Nanobody edits against ribosomal protein uL24

The target was large ribosomal subunit protein uL24 from Pseudomonadota.

Target sequence: MKPVAQKKRPKFGIKKGDQVQVIAGKAKGQVGEVLRVDPLRHVVHVKNVNMQMRHTKPRREGQQGGIVPQEGPLHISNVLKFCPSCERGVRKICTDNKGCPNYRKKQA

Starting nanobody, numbered sequentially along the chain: QVQLVESGGGLVRTGGSLRLSCAASGSITPHNIRKWYRQAPGLQREWIATILNPNTISYASSVEGRFTGSRENEETVYLYLNNLEPEDTAVYYCEVRDLVLRVSYWGQGTQVTVSS

This is the structural model for those sequences.
């Protein structure tokens, strides 16, 4: 194995554990935690967002497989980091909820 | 429509604990944001906690470390109040926030009173 000194692509602004809001597609408006980032495919998987059913293989002979829900991929361009103070996806997260320029309580 | 019922308030001594509940019914989803607020007499309503999902909960600095939120299921969230102080005396409210529809629903509140 040779040493790798290749230049890295700029990192995405979204990492595992971030809270994001979907800004396009069927799941638009939904908020969730990033479970995984796939930089090669430019997708993320967000908890409880874009749920798909996946058929599981039997684990032993004679055992039936199952169908489990799984978070499907979302293109990274379709999510933004979620700011709780602004209650929306933003490109720049507020570091102080009281200092966020868009903070205000919405009424029903 | 969403309807909210807070419960679990009461009178407790300084240093005591309470568990508040907020049960939601109606048109709720797993993506609804659940929040806790409180309002002491003569003061503005104060945000306390936001439950974005079962694993992601944020707190106001005034209560962090003493209060713990949880979400049991899509319908019910809790707020565990520990090491209570007289300054925690307030009516506690929960909110269901729907970011897709951009609406909020509120409960009637539950009174917490902390005595010396």
């Amino acid at each position: 194995m040779k040493p790798v000194a290749q230049k890295k692509r700029p990192k995405f602004g979204i990492k595992k554990g971030d809270q994001v809001q979907v800004i396009a597609g069927k799941a638009k408006g939904q908020v969730g935690e990033v479970l995984r980032v796939d930089p090669l495919r430019h997708v993320v998987h967000v908890k409880n967002v874009n749920m798909q059913m996946r058929h599981t293989k039997p684990r032993r002979e004679g055992q039936q497989g199952g169908i489990v829900p799984q978070e499907g991929p979302l293109h990274i361009s379709n999510v933004l980091k979620f700011c709780p103070s602004c209650e929306r996806g933003v490109r720049k997260i507020c570091t102080d909820n009281k200092g966020c320029p868009n903070y205000r309580k919405k009424q029903a | 429509q969403v309807q909210l019922v807070e419960s679990g308030g009461g009178l407790v001594r300084t240093g005591g604990s309470l568990r508040l509940s907020c049960a939601a019914s109606g048109s709720i989803t797993p993506h609804n944001i659940r929040k806790w607020y409180r309002q002491a007499p003569g003061l503005q309503r104060e945000w306390i906690a936001t439950i974005l999902n079962p694993n992601t909960i944020s707190y106001a600095s005034s209560v962090e470390g003493r209060f713990t939120g949880s979400r049991e299921n899509e319908e019910t969230v809790y707020l565990y109040l520990n090491n209570l102080e007289p300054e925690d005396t307030a009516v506690y409210y929960c909110e269901v926030r729907d970011l897709v529809l951009r609406v909020s629903y509120w409960g009637q509140g539950t009174q917490v009173t902390v005595s010396s």

All structures and binding effects described here came from computation, not experiment.

1. The first mutant was p.Pro30Ile + p.Ile33Leu + p.Thr56Asn. In the binder's CDR1, Pro30 had no stable contact and Ile33 lay against target Phe82, while Thr56 in CDR2 packed and hydrogen-bonded with target Gln19. Predicted binding was much stronger, and this became the working design. Ile30 reached target Asn48, Leu33 spanned target Phe82 and Glu87, and Asn56 kept only the packing. Binder Leu52 and Leu99 gained target Val31, although binder His31 lost some packing. Broader nonpolar contact probably helped, but no single edit could be credited.

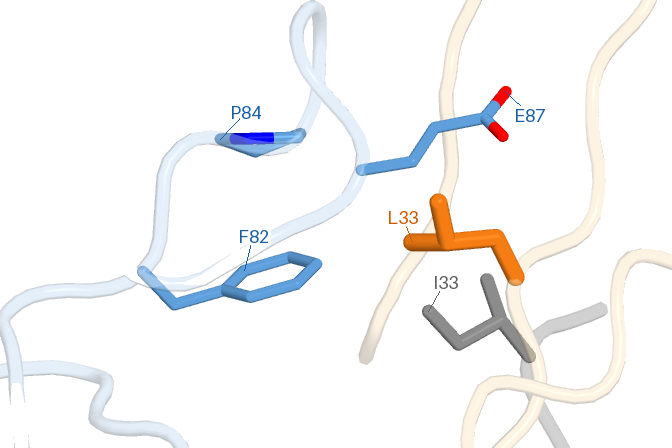
Edit p.Ile33Leu near target Phe82, Pro84 and Glu87, with the old side chain gray, the new one orange and target residues blue. Throughout, dashed lines are the polar contacts of just the one model drawn; the description keeps to bonds found in a majority of the models.

2. Both edits of p.Pro54Asp + p.Asn55Arg fell in CDR2, where Pro54 had no lasting contact and Asn55 grazed target Glu33. The mutant ranked better and became the working design. Asp54 stayed free, while Arg55 formed a salt bridge with target Glu33. Target Glu87 gained contacts with binder Lys35 and Thr50, including a hydrogen bond to the latter, and lost its bridge to binder Arg97 and its proximity to binder Glu95. Better polar pairing may explain the gain.

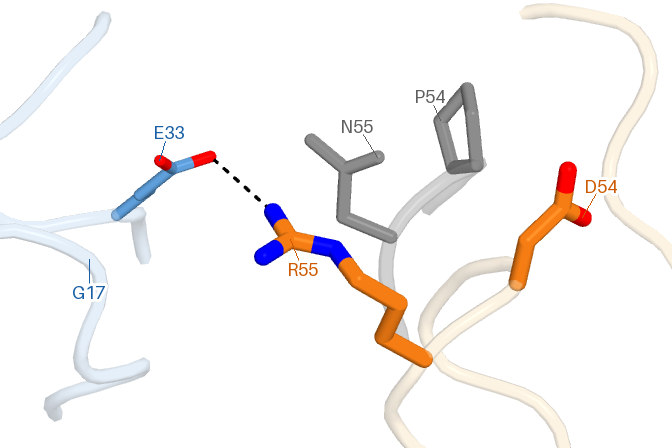
Edits p.Asn55Arg and p.Pro54Asp with target Gly17 and Glu33.

3. In p.Leu33Gly + p.Ser58Lys, Leu33 had rested on target Phe82 and Glu87, and CDR2 Ser58 had contacted the target's Pro84–Ser85 loop, hydrogen-bonding to its backbone. The result was a large predicted loss, with no reliable binding arrangement. Glycine probably left a cavity over the phenyl ring, and lysine may have been too long for the loop.

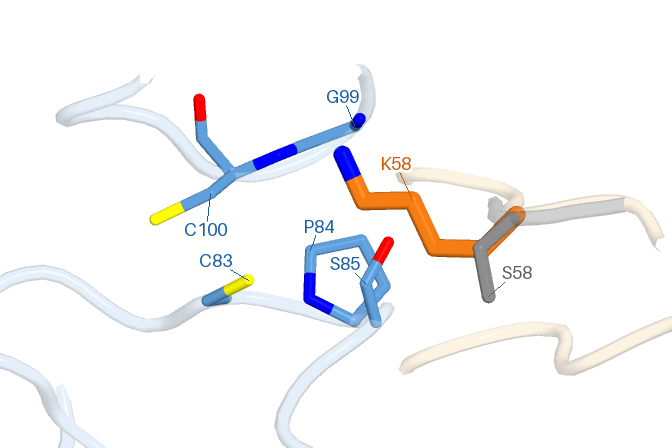
Edit p.Ser58Lys, overlaid on the earlier pose, with target Cys83, Pro84, Ser85, Gly99 and Cys100.

4. Mutant p.Asn56Leu + p.Ile57Ala replaced Asn56, by then hydrogen-bonded to target Gln19, and Ile57, which brushed target Pro84. It ranked about the same and was not kept. Leu56 covered target Gln19, Phe82 and Pro84, but its position's hydrogen bond disappeared, as did that between binder Thr50 and target Glu87. Added hydrophobic contact may have offset the polar losses.

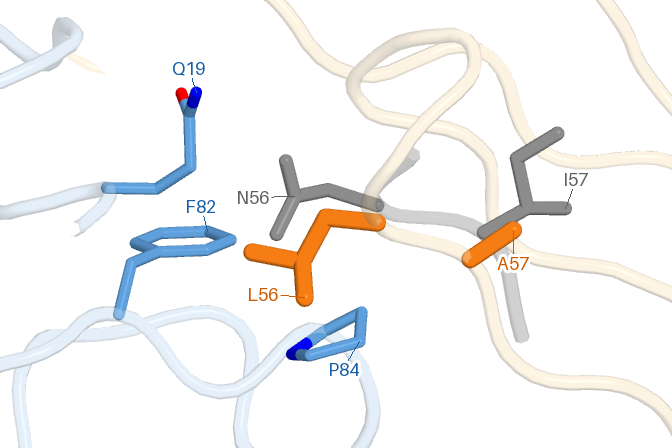
Edits p.Asn56Leu and p.Ile57Ala with target Gln19, Phe82 and Pro84.

5. Next came p.Ile57Thr + p.Arg102Glu. Ile57 had only skimmed target Pro84, and CDR3 Arg102 had sat close to the like-charged target Lys28. The mutant came out ahead in the prediction and became the working design. Thr57 lightly touched target Pro84 and Asn97, Glu102 had no stable partner, and binder Ser58 gained a hydrogen bond to target Ser85. Relief of charge repulsion was a plausible cause, though the edits were not separated.

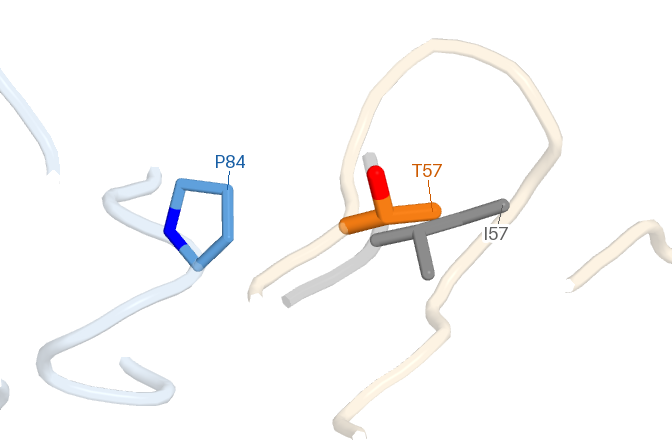
Edit p.Ile57Thr beside target Pro84.

6. The edits p.Leu33Ala + p.Thr50Leu changed two neighbors of target Glu87: Leu33, which also covered target Phe82, and CDR2 Thr50, which hydrogen-bonded to the carboxylate. Predicted binding was far weaker, and no dependable pose emerged. Alanine likely offered the ring too little surface, while leucine could not replace the threonine hydroxyl.

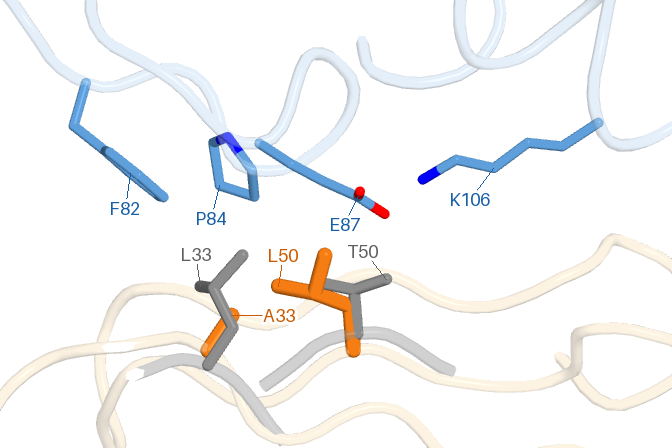
Edits p.Thr50Leu and p.Leu33Ala, overlaid on the earlier pose, with target Phe82, Pro84, Glu87 and Lys106.

7. Mutant p.His31Met + p.Ser58Glu + p.Val100Leu altered all three CDRs. His31 had packed against target Gln30 and Val31 and hydrogen-bonded to the latter's backbone. Ser58 had contacted target Pro84 and Ser85, and Val100 target Gly29 and Gln30. It ranked far worse and could not be placed with confidence. Methionine lacks histidine's hydrogen-bonding nitrogens, and the other two replacements may have crowded their sites.

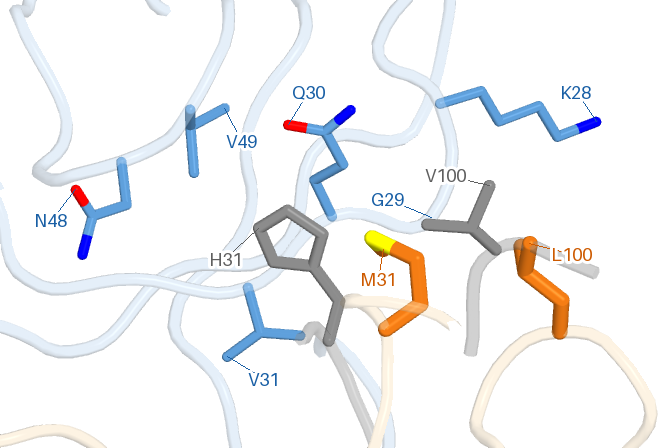
Edits p.His31Met and p.Val100Leu with target Lys28, Gly29, Gln30, Val31, Asn48 and Val49.

8. In p.Leu33Asn + p.Arg55Tyr, Leu33 had lain on target Phe82 and Glu87, while Arg55, no longer bridged to target Glu33, had just grazed target Gly17. The mutant fell far behind in the prediction, leaving the pose uncertain. Asparagine is near leucine in size, so its polarity beside the phenyl ring was a likely problem, although the tyrosine could have contributed.

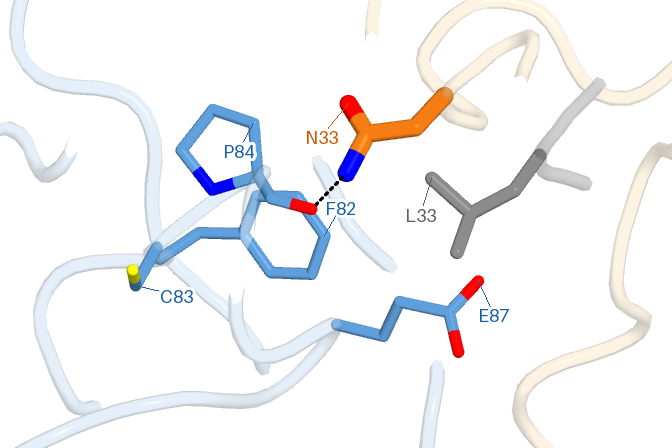
Edit p.Leu33Asn with target Phe82, Cys83, Pro84 and Glu87.

9. Adjacent CDR2 residues changed in p.Ser58Leu + p.Tyr59Thr. Ser58 had hydrogen-bonded to target Ser85, and the backbone of Tyr59 to Tyr103 in a target helix. A large predicted loss followed, and the binder shifted. Leu58 still met target Pro84, but both hydrogen bonds vanished, and binder Lys35 and Thr50 lost contacts with target Glu87. Threonine has the same backbone groups as tyrosine, so that lost bond probably reflected the displacement.

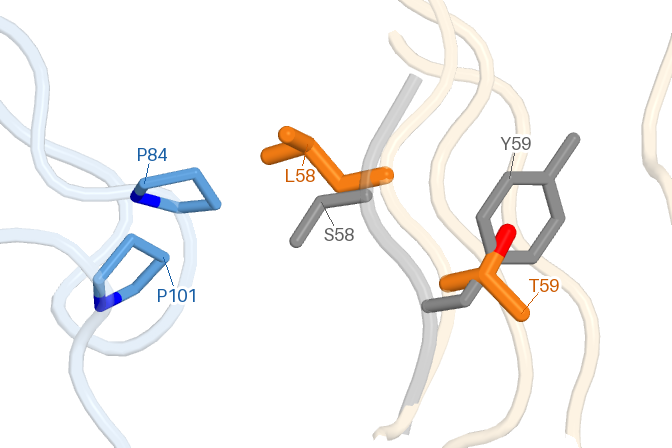
Edits p.Ser58Leu and p.Tyr59Thr, with the earlier binder overlaid on the new pose, near target Pro84 and Pro101.

10. Mutant p.Ile30Pro + p.Asn56Thr + p.Thr57Val restored two starting residues and removed a hydroxyl. Ile30 had touched target Asn48, Asn56 had bonded to target Gln19, and Thr57 had brushed target Pro84 and Asn97. It ranked much worse, without a trustworthy pose. Losing the Ile30 contact may have mattered, but the starting design had docked with Pro30 and Thr56, so the contacts did not explain the size of the drop.

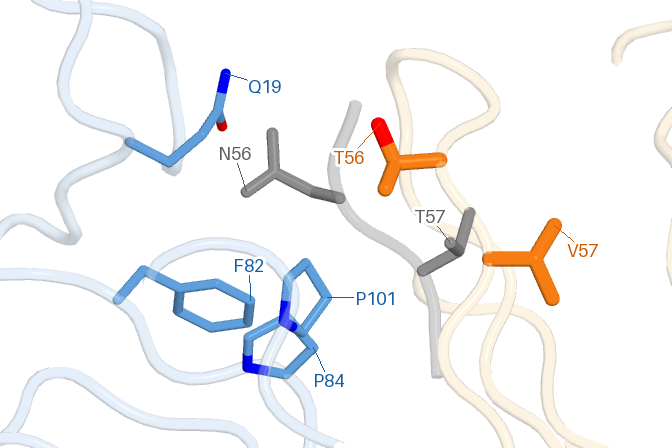
Edits p.Asn56Thr and p.Thr57Val with target Gln19, Phe82, Pro84 and Pro101.

11. The edits p.Leu33Phe + p.Asn56Glu + p.Tyr59Glu replaced residues that had contacted target Phe82 and Glu87, Gln19, and Tyr103, respectively. Predicted binding was much weaker, and the complex was not modelled with confidence. A rigid ring may have fitted the leucine's space poorly, and two new carboxylates would have been costly to bury.

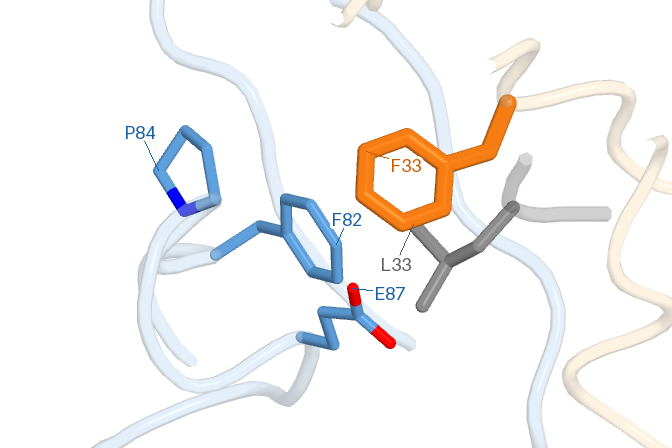
Edit p.Leu33Phe with target Phe82, Pro84 and Glu87.

12. In p.Asn56Tyr + p.Leu99His, Asn56 had packed and hydrogen-bonded with target Gln19, and CDR3 Leu99 had rested on target Val31. This mutant came out far behind in the prediction and gave no reliable pose. Histidine was probably too polar for the valine surface, or tyrosine too bulky where leucine had been tolerated in mutant 4.

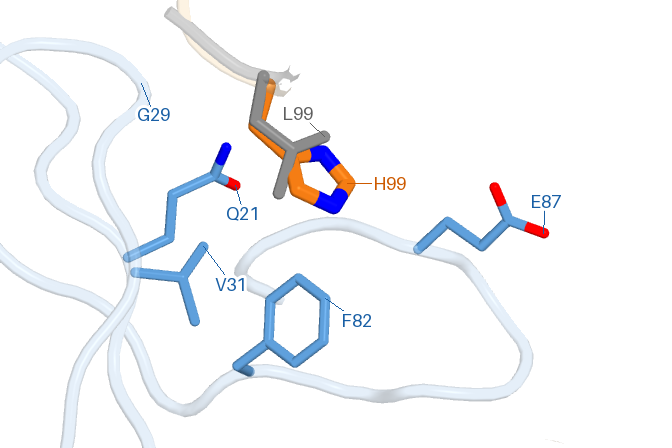
Edit p.Leu99His with target Gln21, Gly29, Val31, Phe82 and Glu87.

13. Mutant p.Ile30Tyr + p.Ser58Arg enlarged Ile30, which had touched target Asn48, and Ser58, which had contacted target Pro84 and Ser85. It ranked worse. Tyr30 only grazed target Val31 and Asn48, while Arg58 kept the hydrogen bond to target Ser85. Binder Arg55 regained its salt bridge, but binder Thr50 lost target Glu87. The larger side chains may have loosened the fit.

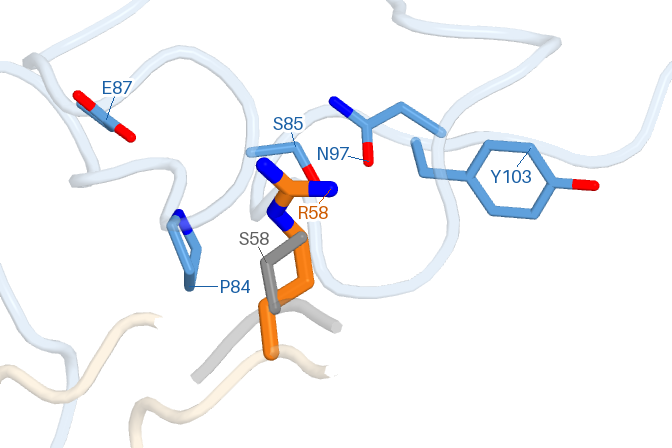
Edit p.Ser58Arg with target Pro84, Ser85, Glu87, Asn97 and Tyr103.

14. In p.Asn53Tyr + p.Thr57Ser, CDR2 Asn53 had hydrogen-bonded to target Gln19, and Thr57 had lightly met target Pro84 and Asn97. The outcome was a predicted loss. Tyr53 merely skimmed target Gln19, Val31 and Gly32, and Ser57 brushed only target Pro84. Binder Leu52 lost target Gln19, and binder Thr50 lost target Glu87. The ring apparently could not stand in for a short amide's hydrogen bond.

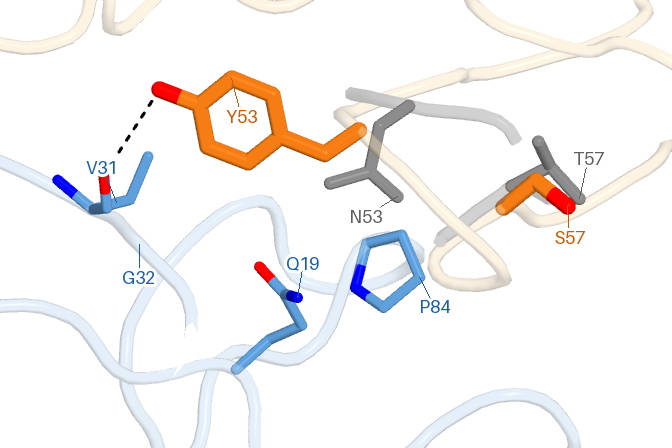
Edits p.Asn53Tyr and p.Thr57Ser with target Gln19, Val31, Gly32 and Pro84.

15. The pair p.Arg55His + p.Ser58Asp replaced Arg55, in marginal contact with target Gly17, and Ser58, seated against target Pro84 and Ser85. Predicted binding was far weaker. His55 had no stable contact, and Asp58 bonded to target Ser85 but no longer packed against Pro84. Binder Thr50 and Asn56 lost their hydrogen bonds to target Glu87 and Gln19. A carboxylate at this loop may have unsettled CDR2 as a whole.

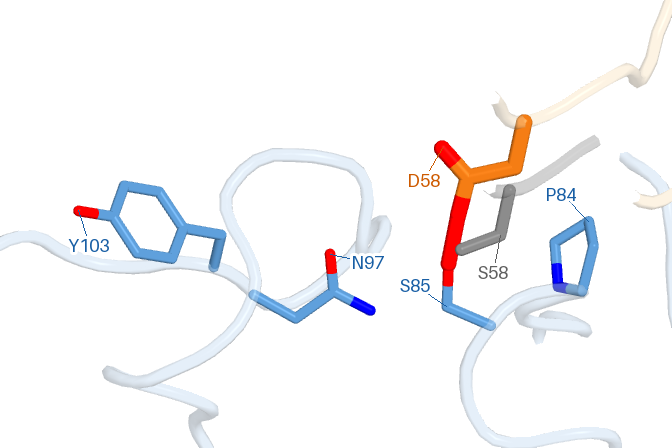
Edit p.Ser58Asp with target Pro84, Ser85, Asn97 and Tyr103.

16. In p.Lys35Arg + p.Tyr59Arg, Lys35 had formed a salt bridge with target Glu87, and the Tyr59 backbone had bonded to target Tyr103. The mutant came out behind in the prediction. Arg35 preserved the bridge, but Arg59 made no lasting contact, and binder Ser58 switched its hydrogen bond from target Ser85 to the Pro84 backbone. Position 59 therefore seemed the likelier cause.

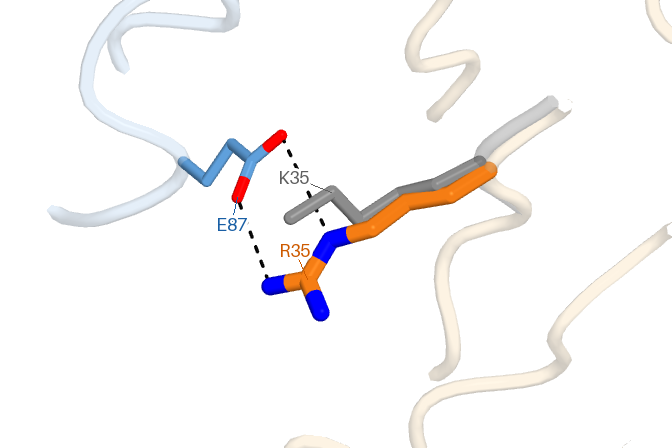
Edit p.Lys35Arg beside target Glu87.

17. Mutant p.Leu33Tyr + p.Leu99Tyr replaced the leucine on target Phe82 and Glu87 and the leucine on target Val31. It ranked far worse, and the pose moved. Tyr33 contacted target Gln19, Phe82 and Pro84, and Tyr99 target Val31, Phe82 and Glu87. However, binder Ile30 and Thr50 lost their partners, and binder Glu95 approached the like-charged target Glu87. The rings probably gained contact by pushing the binder out of register.

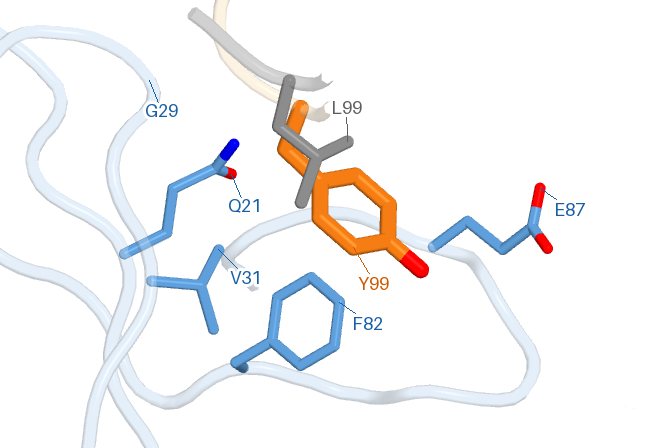
Edit p.Leu99Tyr with target Gln21, Gly29, Val31, Phe82 and Glu87.

The best design was mutant 5, which carried the edits of mutants 1, 2 and 5. It ranked far better than the start and had a confidently predicted interface.

Final sequence: QVQLVESGGGLVRTGGSLRLSCAASGSITIHNLRKWYRQAPGLQREWIATILNDRNTSYASSVEGRFTGSRENEETVYLYLNNLEPEDTAVYYCEVRDLVLEVSYWGQGTQVTVSS

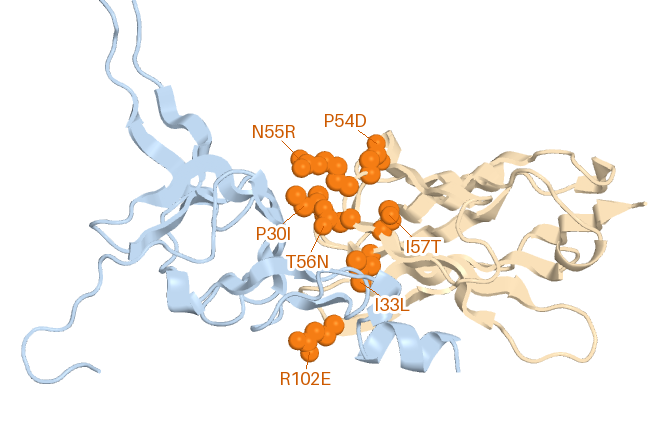
The final complex, with the target pale blue, the binder pale orange and side chains that differ from the start as orange spheres.

The predictions favored medium-sized aliphatic side chains over the target's strands, with binder Leu33, Leu52 and Leu99 covering target Phe82 and Val31, and binder Val100 and Ile30 at the margins. Around these, they favored matched polar groups: binder Lys35 and Thr50 at target Glu87, binder Asn53 and Asn56 at target Gln19, binder His31 at the target Val31 backbone, and a small hydroxyl at binder position 58 against target Pro84 and Ser85. Binder Tyr59 and framework Trp47, Ser61 and Glu64 extended the interface to the target's helical residues Lys98, Tyr103, Lys106 and Gln107.

The predictions disfavored tiny, polar or aromatic replacements for binder Leu33, larger or charged residues at position 58, replacement of Tyr59, and rings at positions 30, 53 and 99. They also suggested avoiding a positive charge near target Lys28. Because every mutant combined edits, these preferences were inferences rather than isolated effects.